Nanobody side chains at an acidic site on Ptychodera flava protein D3-like

The site considered here on protein D3-like from Ptychodera flava mixes acidic side chains with aromatic and aliphatic ones, and most of it is built from loops. A binder has to cover the nonpolar surfaces while giving a polar partner to any carboxylate that it shields from water. The binder is a nanobody, whose three variable loops are CDR1, CDR2 and CDR3. Every structure and outcome below is a computed estimate, plausible perhaps, but never measured.

Target sequence: MEKYRVVPDAIGFVPDDVVNIEFGKNIVNMGTVITPTQVHNQRPSAISWPVKSSRLYTLLMTDIWPIEKIPEDPFHHWLVVNIPGCEIEKGDTLIDYLGIAPVKGYGYHRYVFLVYEQSERIKHNEEYISSTCPDGREGESIADIAKKYNLGKPMAANFLLSEYDEFCGRHCPYGWFGTCSVVCRL

Starting nanobody: QVQLVESGGGLVQAGDSLRVSCAGSGFTLDIKTSGWFRQAPGKEREFVASIAINGDTEYADSVRGRFTISRDNAESMMYLQMNSLKPEDTAVYYCAATDKLRKVVYLERHYDYWGQGTQVTVSS

This is the structural model for those sequences.
Amino acid sequence: MEKYRVVPDAIGFVPDDVVNIEFGKNIVNMGTVITPTQVHNQRPSAISWPVKSSRLYTLLMTDIWPIEKIPEDPFHHWLVVNIPGCEIEKGDTLIDYLGIAPVKGYGYHRYVFLVYEQSERIKHNEEYISSTCPDGREGESIADIAKKYNLGKPMAANFLLSEYDEFCGRHCPYGWFGTCSVVCRL
Amino acid sequence: QVQLVESGGGLVQAGDSLRVSCAGSGFTLDIKTSGWFRQAPGKEREFVASIAINGDTEYADSVRGRFTISRDNAESMMYLQMNSLKPEDTAVYYCAATDKLRKVVYLERHYDYWGQGTQVTVSS
Repeated sequence: MEKYRVVPDAIGFVPDDVVNIEFGKNIVNMGTVITPTQVHNQRPSAISWPVKSSRLYTLLMTDIWPIEKIPEDPFHHWLVVNIPGCEIEKGDTLIDYLGIAPVKGYGYHRYVFLVYEQSERIKHNEEYISSTCPDGREGESIADIAKKYNLGKPMAANFLLSEYDEFCGRHCPYGWFGTCSVVCRL
Repeated sequence: QVQLVESGGGLVQAGDSLRVSCAGSGFTLDIKTSGWFRQAPGKEREFVASIAINGDTEYADSVRGRFTISRDNAESMMYLQMNSLKPEDTAVYYCAATDKLRKVVYLERHYDYWGQGTQVTVSS
């Protein structure tokens, strides 16, 4: 967390617990290098964290960019609120999973996974952002999201490192930032 | 404060080429991405092309292979070379820029600075 400056760039402290994350045979452990080719736009095959009985959780996955390229508004890949325990499919998906998409020429992006224990069920009226839509995933910081939903501090975290590779070029000849992504109707 | 001024618009015939230019001034911030948008009469403004500080370019499908975006950092200039022009390319062309790192480059709201536009008219 601190070696790769996820503290303080994403969060103010190292949480006590780790989010357990697997992409097939690839286990994420605080800075594991995972390539776009290895994950093929798939969501984690296994993901879990320590849970308390009858508690609801928020999962946030965010690209905070490489250390020297920190934006004010990072890119959010996944946001699910009101998750009972680790049953993500039973939560309310606000930002559906978009696979890792590092920018060509910037080096290793830091993809941070954060889990928050909720004090109560979140009431929201946000428009859903589908897995094929990059629009709406920038414009709020991690802190802005945590404040909006009164999440406090994350209880668990993990992160991976990824840089642009051939998979990014083949699936979108213009990269993630062009029109080769699905056009959002918003 | 950043100011952008387009030039080079005009009237051309289908099949011709035209280069439009964007001059920037007042860059007290590090511009990360620059782009071109266009608005045809009665239509919404649409993305044409972008160029990032790392040299990466993106193009709308309707112009890909015909248009080339470029920049000259020493002169604070950005260019759009438009070849094989069609009547459908008739529009006001706007240059735009942002000092923020953005992954999505085709959204108008991701650009903070805009020029006033230059008219390009392609007759058949």

Numbering runs sequentially along each chain and follows no antibody scheme. The starting design engages mainly through CDR3, with additional contacts from CDR2. It is the first template, meaning the best design so far, from which each variant is made and against which it is judged. All changes are in the binder.

I53L with L101E gives a far poorer predicted binder. In the template, CDR2 Ile53 only grazes target Tyr106, while CDR3 Leu101 lies against target Trp65 and Lys69. The variant cannot be placed reliably, so its contacts are unknown. A carboxylate may be a poor substitute for leucine beside a tryptophan ring, although the two changes cannot be separated.

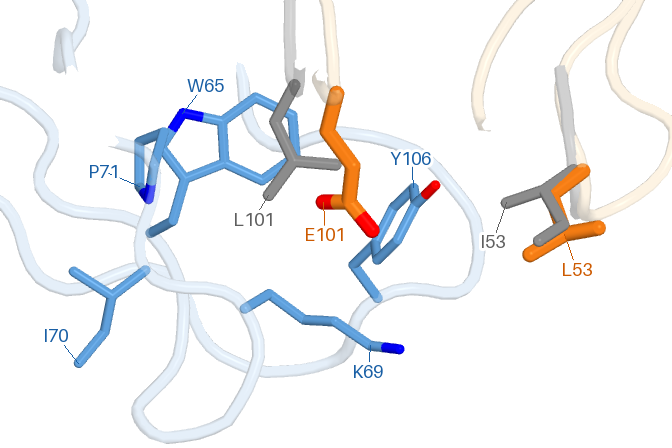
L101E and I53L are laid onto the template's pose, with old side chains in gray, new ones in orange and target residues, including Trp65, Lys69 and Tyr106, in blue. Throughout, dashed lines are the polar contacts of just the one model drawn; only those that persist from model to model count as bonds in the text.

I53W and L101T together are expected to hurt. Tryptophan adds bulk where the binder had only brushed target Tyr106, and threonine offers target Trp65 and Lys69 a shorter, more polar side chain than leucine. Again no dependable pose emerges. Reduced nonpolar contact at position 101 is one possible cause.

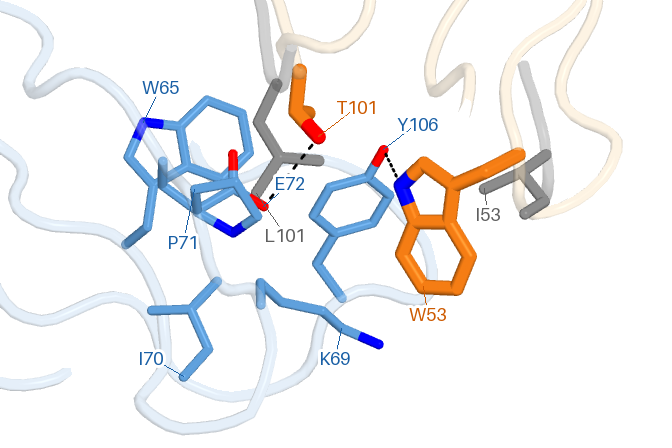
L101T and I53W are shown near target Trp65, Lys69, Glu72 and Tyr106.

The variant carrying I53M, E58M and H110K is inferior by the score. Besides altering the light contact at position 53, it replaces CDR2 Glu58, which rests on target Tyr174 and hydrogen bonds to the backbone of target Gly175, and CDR3 His110, which meets target Glu138. Its placement is too uncertain to show which change is responsible.

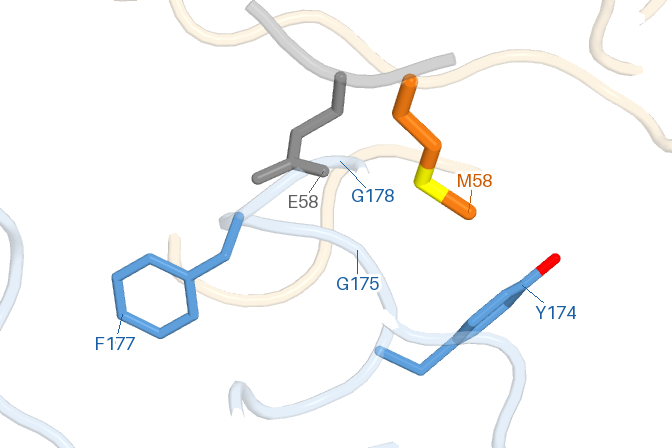
E58M is shown with target Tyr174, Gly175, Phe177 and Gly178.

With L101M, V104N and L107N, the modelled interface deteriorates sharply. The three original CDR3 side chains are aliphatic: Leu101 covers target Trp65 and Lys69, Val104 covers target Pro134, and Leu107 lies along target Asp135. The variant has no well-defined position on the target. Two polar amides plausibly serve this packing badly, and the flexible methionine may also contribute.

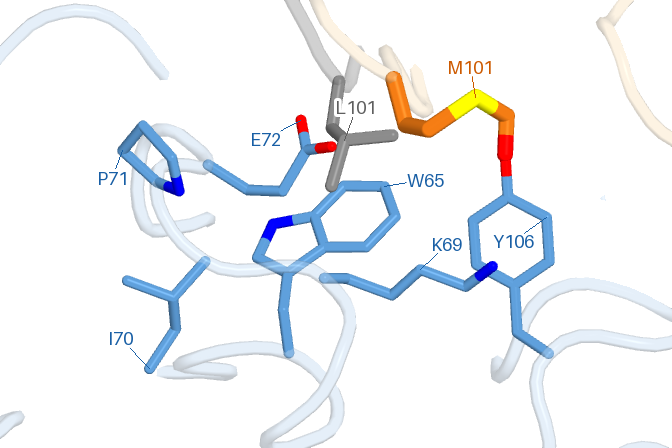
L101M is shown among target Trp65, Lys69, Glu72 and Tyr106.

Combining K103N, V105F and R109K in CDR3 is predicted to be very damaging. Binder Lys103 forms a salt bridge with target Asp63, hydrogen bonds to the backbone of target Ala101, and sits among target Trp65, Phe75, Val103 and Phe177. Binder Val105 has no consistent partner, and binder Arg109 pairs with target Asp135. No trustworthy complex results. Asparagine may be too short to span the pocket that lysine occupies, though the added phenylalanine could also disturb the loop.

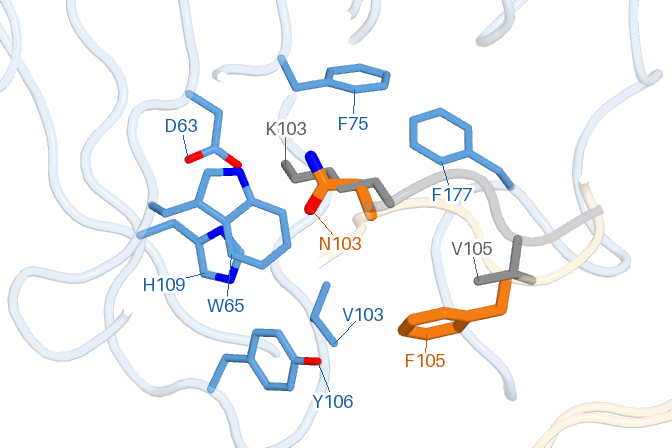
K103N and V105F are shown with target Asp63, Trp65, Phe75, Val103 and Phe177.

E58M with K103H yields a better predicted binder, which becomes the template. His103 hydrogen bonds to target Asp63 in place of the salt bridge, keeps the contacts with target Trp65 and Phe75 and the backbone hydrogen bond to target Glu138, and also touches target Tyr174. Met58 exchanges the glutamate's contacts for packing against target Trp176 and Phe177. The nanobody shifts, and its Leu101 leaves target Lys69. A ring that can hydrogen bond seems suited to an aromatic pocket containing an aspartate, but either change could account for the gain.

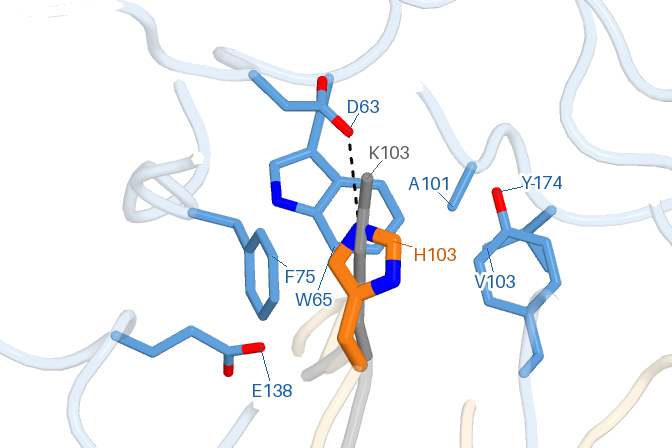
K103H is shown among target Asp63, Trp65, Phe75, Glu138 and Tyr174.

Y59P plus L107F is far inferior to this template by the score. CDR2 Tyr59 makes no lasting contact with the target, and CDR3 Leu107 lies by target Asp135. The variant's binding mode is unresolved. Proline removes a backbone hydrogen bond donor and could distort the strand leaving CDR2, while phenylalanine may fit poorly in the leucine's space.

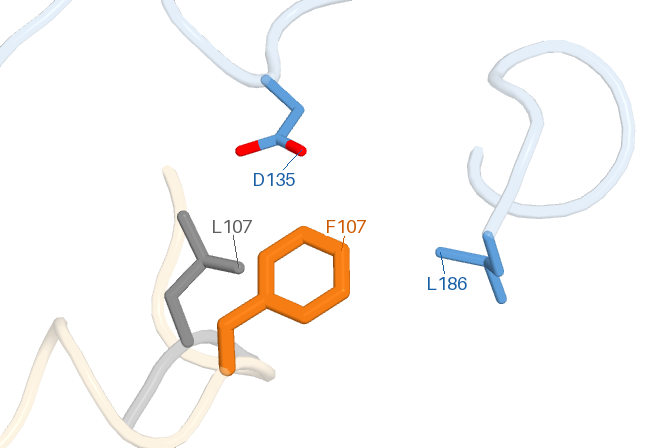
L107F is shown with target Asp135 and Leu186.

H103R and Y106D make a poorer predicted binder. Arg103 forms a salt bridge with target Asp63 and recovers the contacts that lysine had, including the bond to the backbone of target Ala101. In CDR3, binder Tyr106 had rested on target Asp135 and Phe177, whereas the aspartate pairs with target Arg185. The pose moves, and binder Ile53 loses the packing against target Tyr106 that it has in the template. The new salt bridges apparently do not repay what is lost with the two rings.

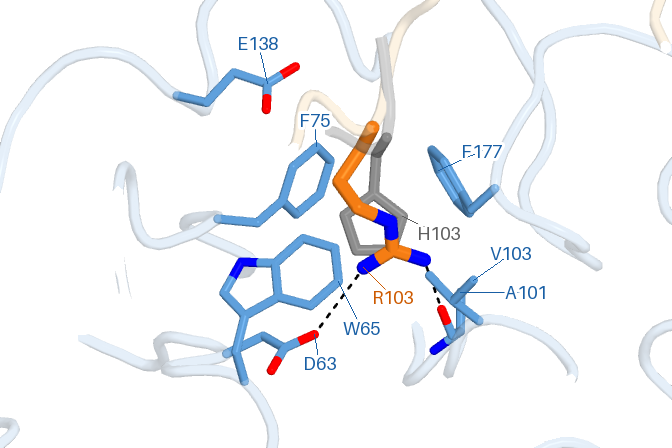
H103R is shown with target Asp63, Trp65, Phe75, Ala101 and Phe177.

L29T, M58E and H103K are collectively expected to hurt. CDR1 position 29 has no stable contact before or after, and the other two changes restore starting residues. Lys103 regains its salt bridge to target Asp63, and Glu58 lies against target Gly175 and Trp176. In the altered pose, binder Leu101 returns to target Lys69, but binder Ile53 parts from target Tyr106 and binder Tyr106 from target Asp135. This supports the Met58 and His103 pair without separating its members.

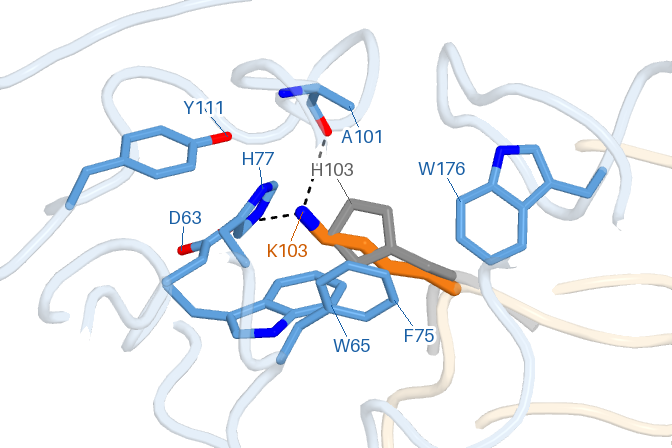
H103K is shown with target Asp63, Trp65, Phe75, Ala101 and Trp176.

Under I53A and Y106G, the modelled interface deteriorates greatly. Both changes cut away side chains that touch the target: binder Ile53 meets target Tyr106, and binder Tyr106 meets target Asp135 and Phe177. No convincing pose is found. Lost packing and the extra freedom that glycine gives CDR3 are both reasonable explanations.

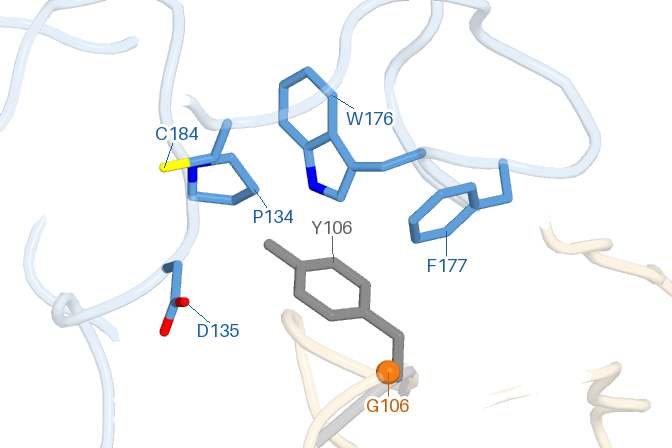
Y106G is laid onto the template's pose beside target Pro134, Asp135, Trp176 and Phe177.

Pairing Y59P with K100N is predicted to be severely damaging. Binder Tyr59 has no regular target partner and CDR3 Lys100 only skims target Glu72, so direct contacts do not explain the result, and the variant's pose is uncertain. Both variants containing Pro59 fare very badly, which suggests a backbone effect without proving one.

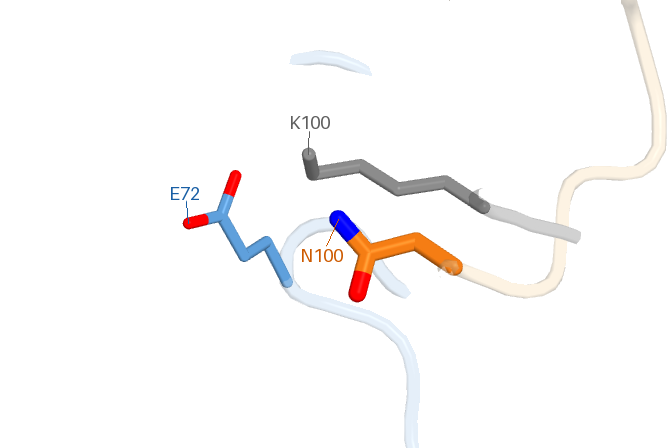
K100N is shown beside target Glu72.

K100L with Y106M is a much poorer predicted binder. Leucine removes a positive charge near target Glu72, and methionine replaces the ring that lay on target Asp135 and Phe177. The complex cannot be modelled with confidence. Aspartate, glycine and methionine at binder position 106 have each accompanied a decline, consistent with a preference for tyrosine, although each came with another change.

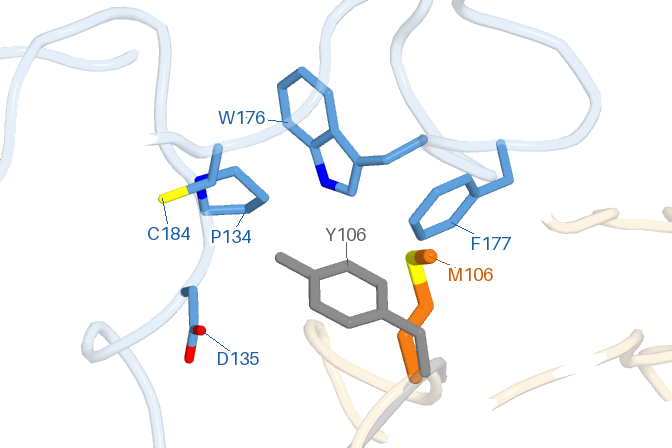
Y106M is laid onto the template's pose near target Pro134, Asp135, Trp176 and Phe177.

With D56I, M58E and H110N, the modelled interface improves, and all three changes pass into the template. CDR2 Ile56 lightly touches target Lys104, where aspartate had no persistent contact. Asn110 stays against target Glu138 and adds a hydrogen bond that histidine did not make. Glu58 gives up the methionine's packing and only brushes target Trp176, so Met58 appears dispensable here. As the pose adjusts, binder Lys32 in CDR1 forms a salt bridge with target Glu72, binder Lys100 reaches target Asp73, and binder His103 meets target Val103, while binder Tyr106 leaves target Asp135. The gain may come from the amide's fit to a carboxylate, the removal of an acid at position 56, or the repositioning as a whole.

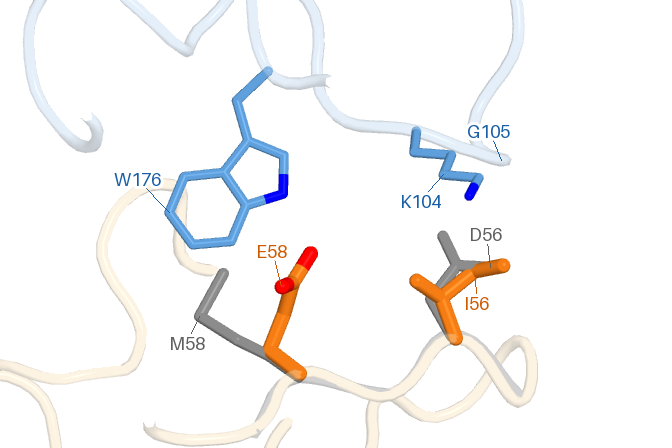
M58E and D56I are shown near target Lys104, Gly105 and Trp176, with the earlier binder laid onto the new pose.

I56D and H103K together are expected to hurt greatly. Position 56 grazes target Lys104 with either side chain. Lys103 again pairs with target Asp63, and binder Arg102 gains a salt bridge to target Glu138. However, the nanobody moves: its Leu101 loses both packing and a backbone hydrogen bond with target Glu72, and its Asn110 no longer packs against target Glu138. One reading is that lysine fits the pocket locally but favors a less suitable pose overall. The restored aspartate may share the blame.

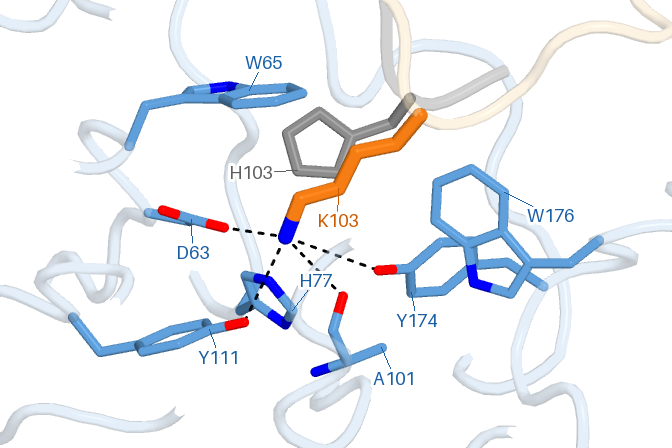
H103K is shown among target Asp63, Trp65, Ala101, Tyr174 and Trp176.

The combination of R102Y and N110H is inferior by the score. CDR3 Tyr102 lies against target Asp73 and Glu138 but cannot reproduce the arginine's salt bridge to Asp73. Binder His110 touches target Glu138 without the asparagine's hydrogen bond. The pose shifts, breaking the bonds from binder Lys32 and Leu101 to target Glu72 and the contact of binder Lys100 with target Asp73. These loop carboxylates seem to need charged or hydrogen bonding partners more than simple cover.

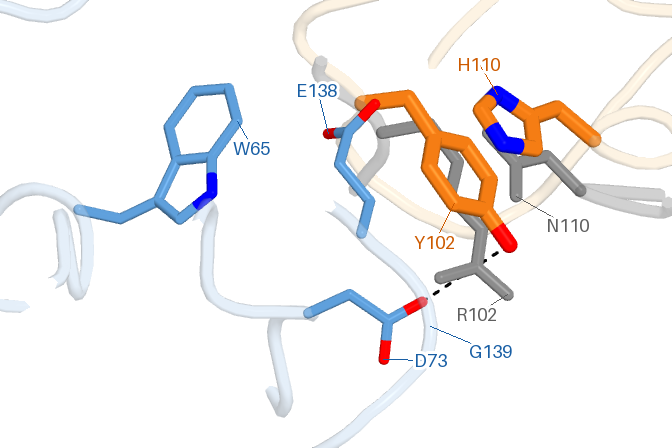
R102Y and N110H are shown with target Trp65, Asp73, Glu138 and Gly139.

A52R with R109K is predicted to be advantageous, and this variant becomes the template. CDR2 Ala52 scarcely reached target Tyr106, whereas arginine extends across target Val103 and Tyr106. Binder Lys109 preserves the salt bridge to target Asp135, and binder Asn110 loses its packing against target Glu138 but keeps the hydrogen bond. The arginine's added reach is the most visible explanation, though it is not tested alone.

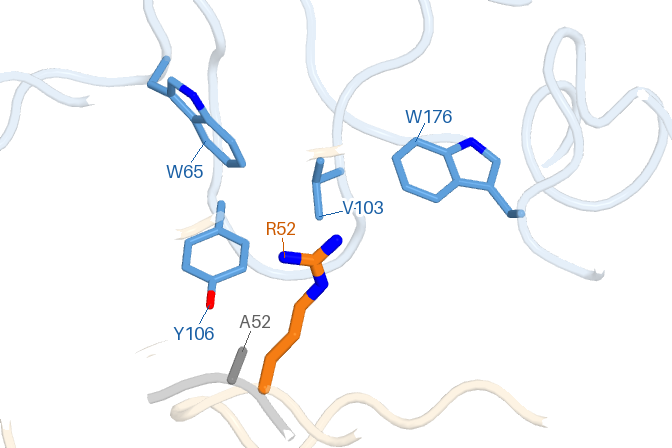
A52R is shown with target Trp65, Val103, Tyr106 and Trp176.

I53D and V105P are predicted to be tolerated, with essentially no net effect, and the template is retained. Asp53 turns a marginal contact with target Tyr106 into a hydrogen bond, while Pro105, like valine, has no steady partner. Binder Asn54 gains a hydrogen bond to the backbone of target Lys104, and binder Leu101 and Arg102 gain packing against target Lys69 and Asp73, respectively. In exchange, binder Lys32 and Leu101 release target Glu72. The gains and losses appear to cancel.

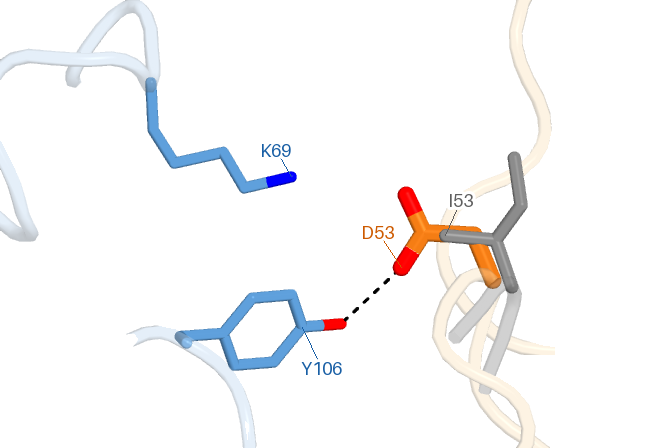
I53D is shown with target Lys69 and Tyr106.

The best design overall carries A52R, D56I, K103H, R109K and H110N, with position 58 back at its original glutamate. It is a far better predicted binder than the starting nanobody, and its modelled interface is of moderate confidence.

Final nanobody: QVQLVESGGGLVQAGDSLRVSCAGSGFTLDIKTSGWFRQAPGKEREFVASIRINGITEYADSVRGRFTISRDNAESMMYLQMNSLKPEDTAVYYCAATDKLRHVVYLEKNYDYWGQGTQVTVSS

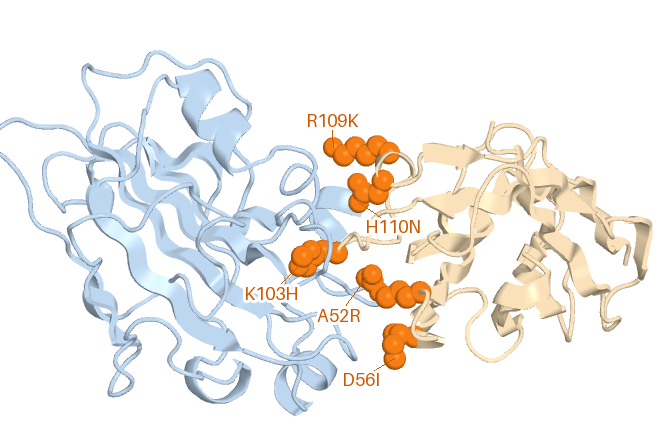
The whole final complex is shown with the target in pale blue, the binder in pale orange and the side chains that differ from the start as orange spheres.

The predictions favor a binder whose CDR3 carries most of the interface, though every variant has several changes and preferences at single positions remain inferences. At position 103 they favor histidine, which hydrogen bonds to target Asp63 among target Trp65, Phe75 and Val103, over lysine or arginine despite their salt bridges. Around it they favor aliphatic side chains: Leu101 against target Trp65, Glu72 and Tyr106, Val104 against target Pro134, and Leu107 against target Asp135. Each of the target's loop acids at the interface benefits from a polar partner in these models: target Glu72 takes binder Lys32, target Asp73 takes binder Arg102, and target Asp135 takes lysine or arginine at binder position 109. Target Glu138 hydrogen bonds with binder Asn110 and the backbone of binder residues 103 and 104. In CDR2, the favored Arg52, Asn54 and Ile56 cover the target loop from Val103 to Tyr106 with packing and a hydrogen bond to its backbone.

The predictions argue against proline at binder position 59, polar replacements for the aliphatic CDR3 residues, and removal of binder Tyr106, even though that ring is not among the final contacts. They also give no reason to add salt bridges at the expense of the surrounding fit.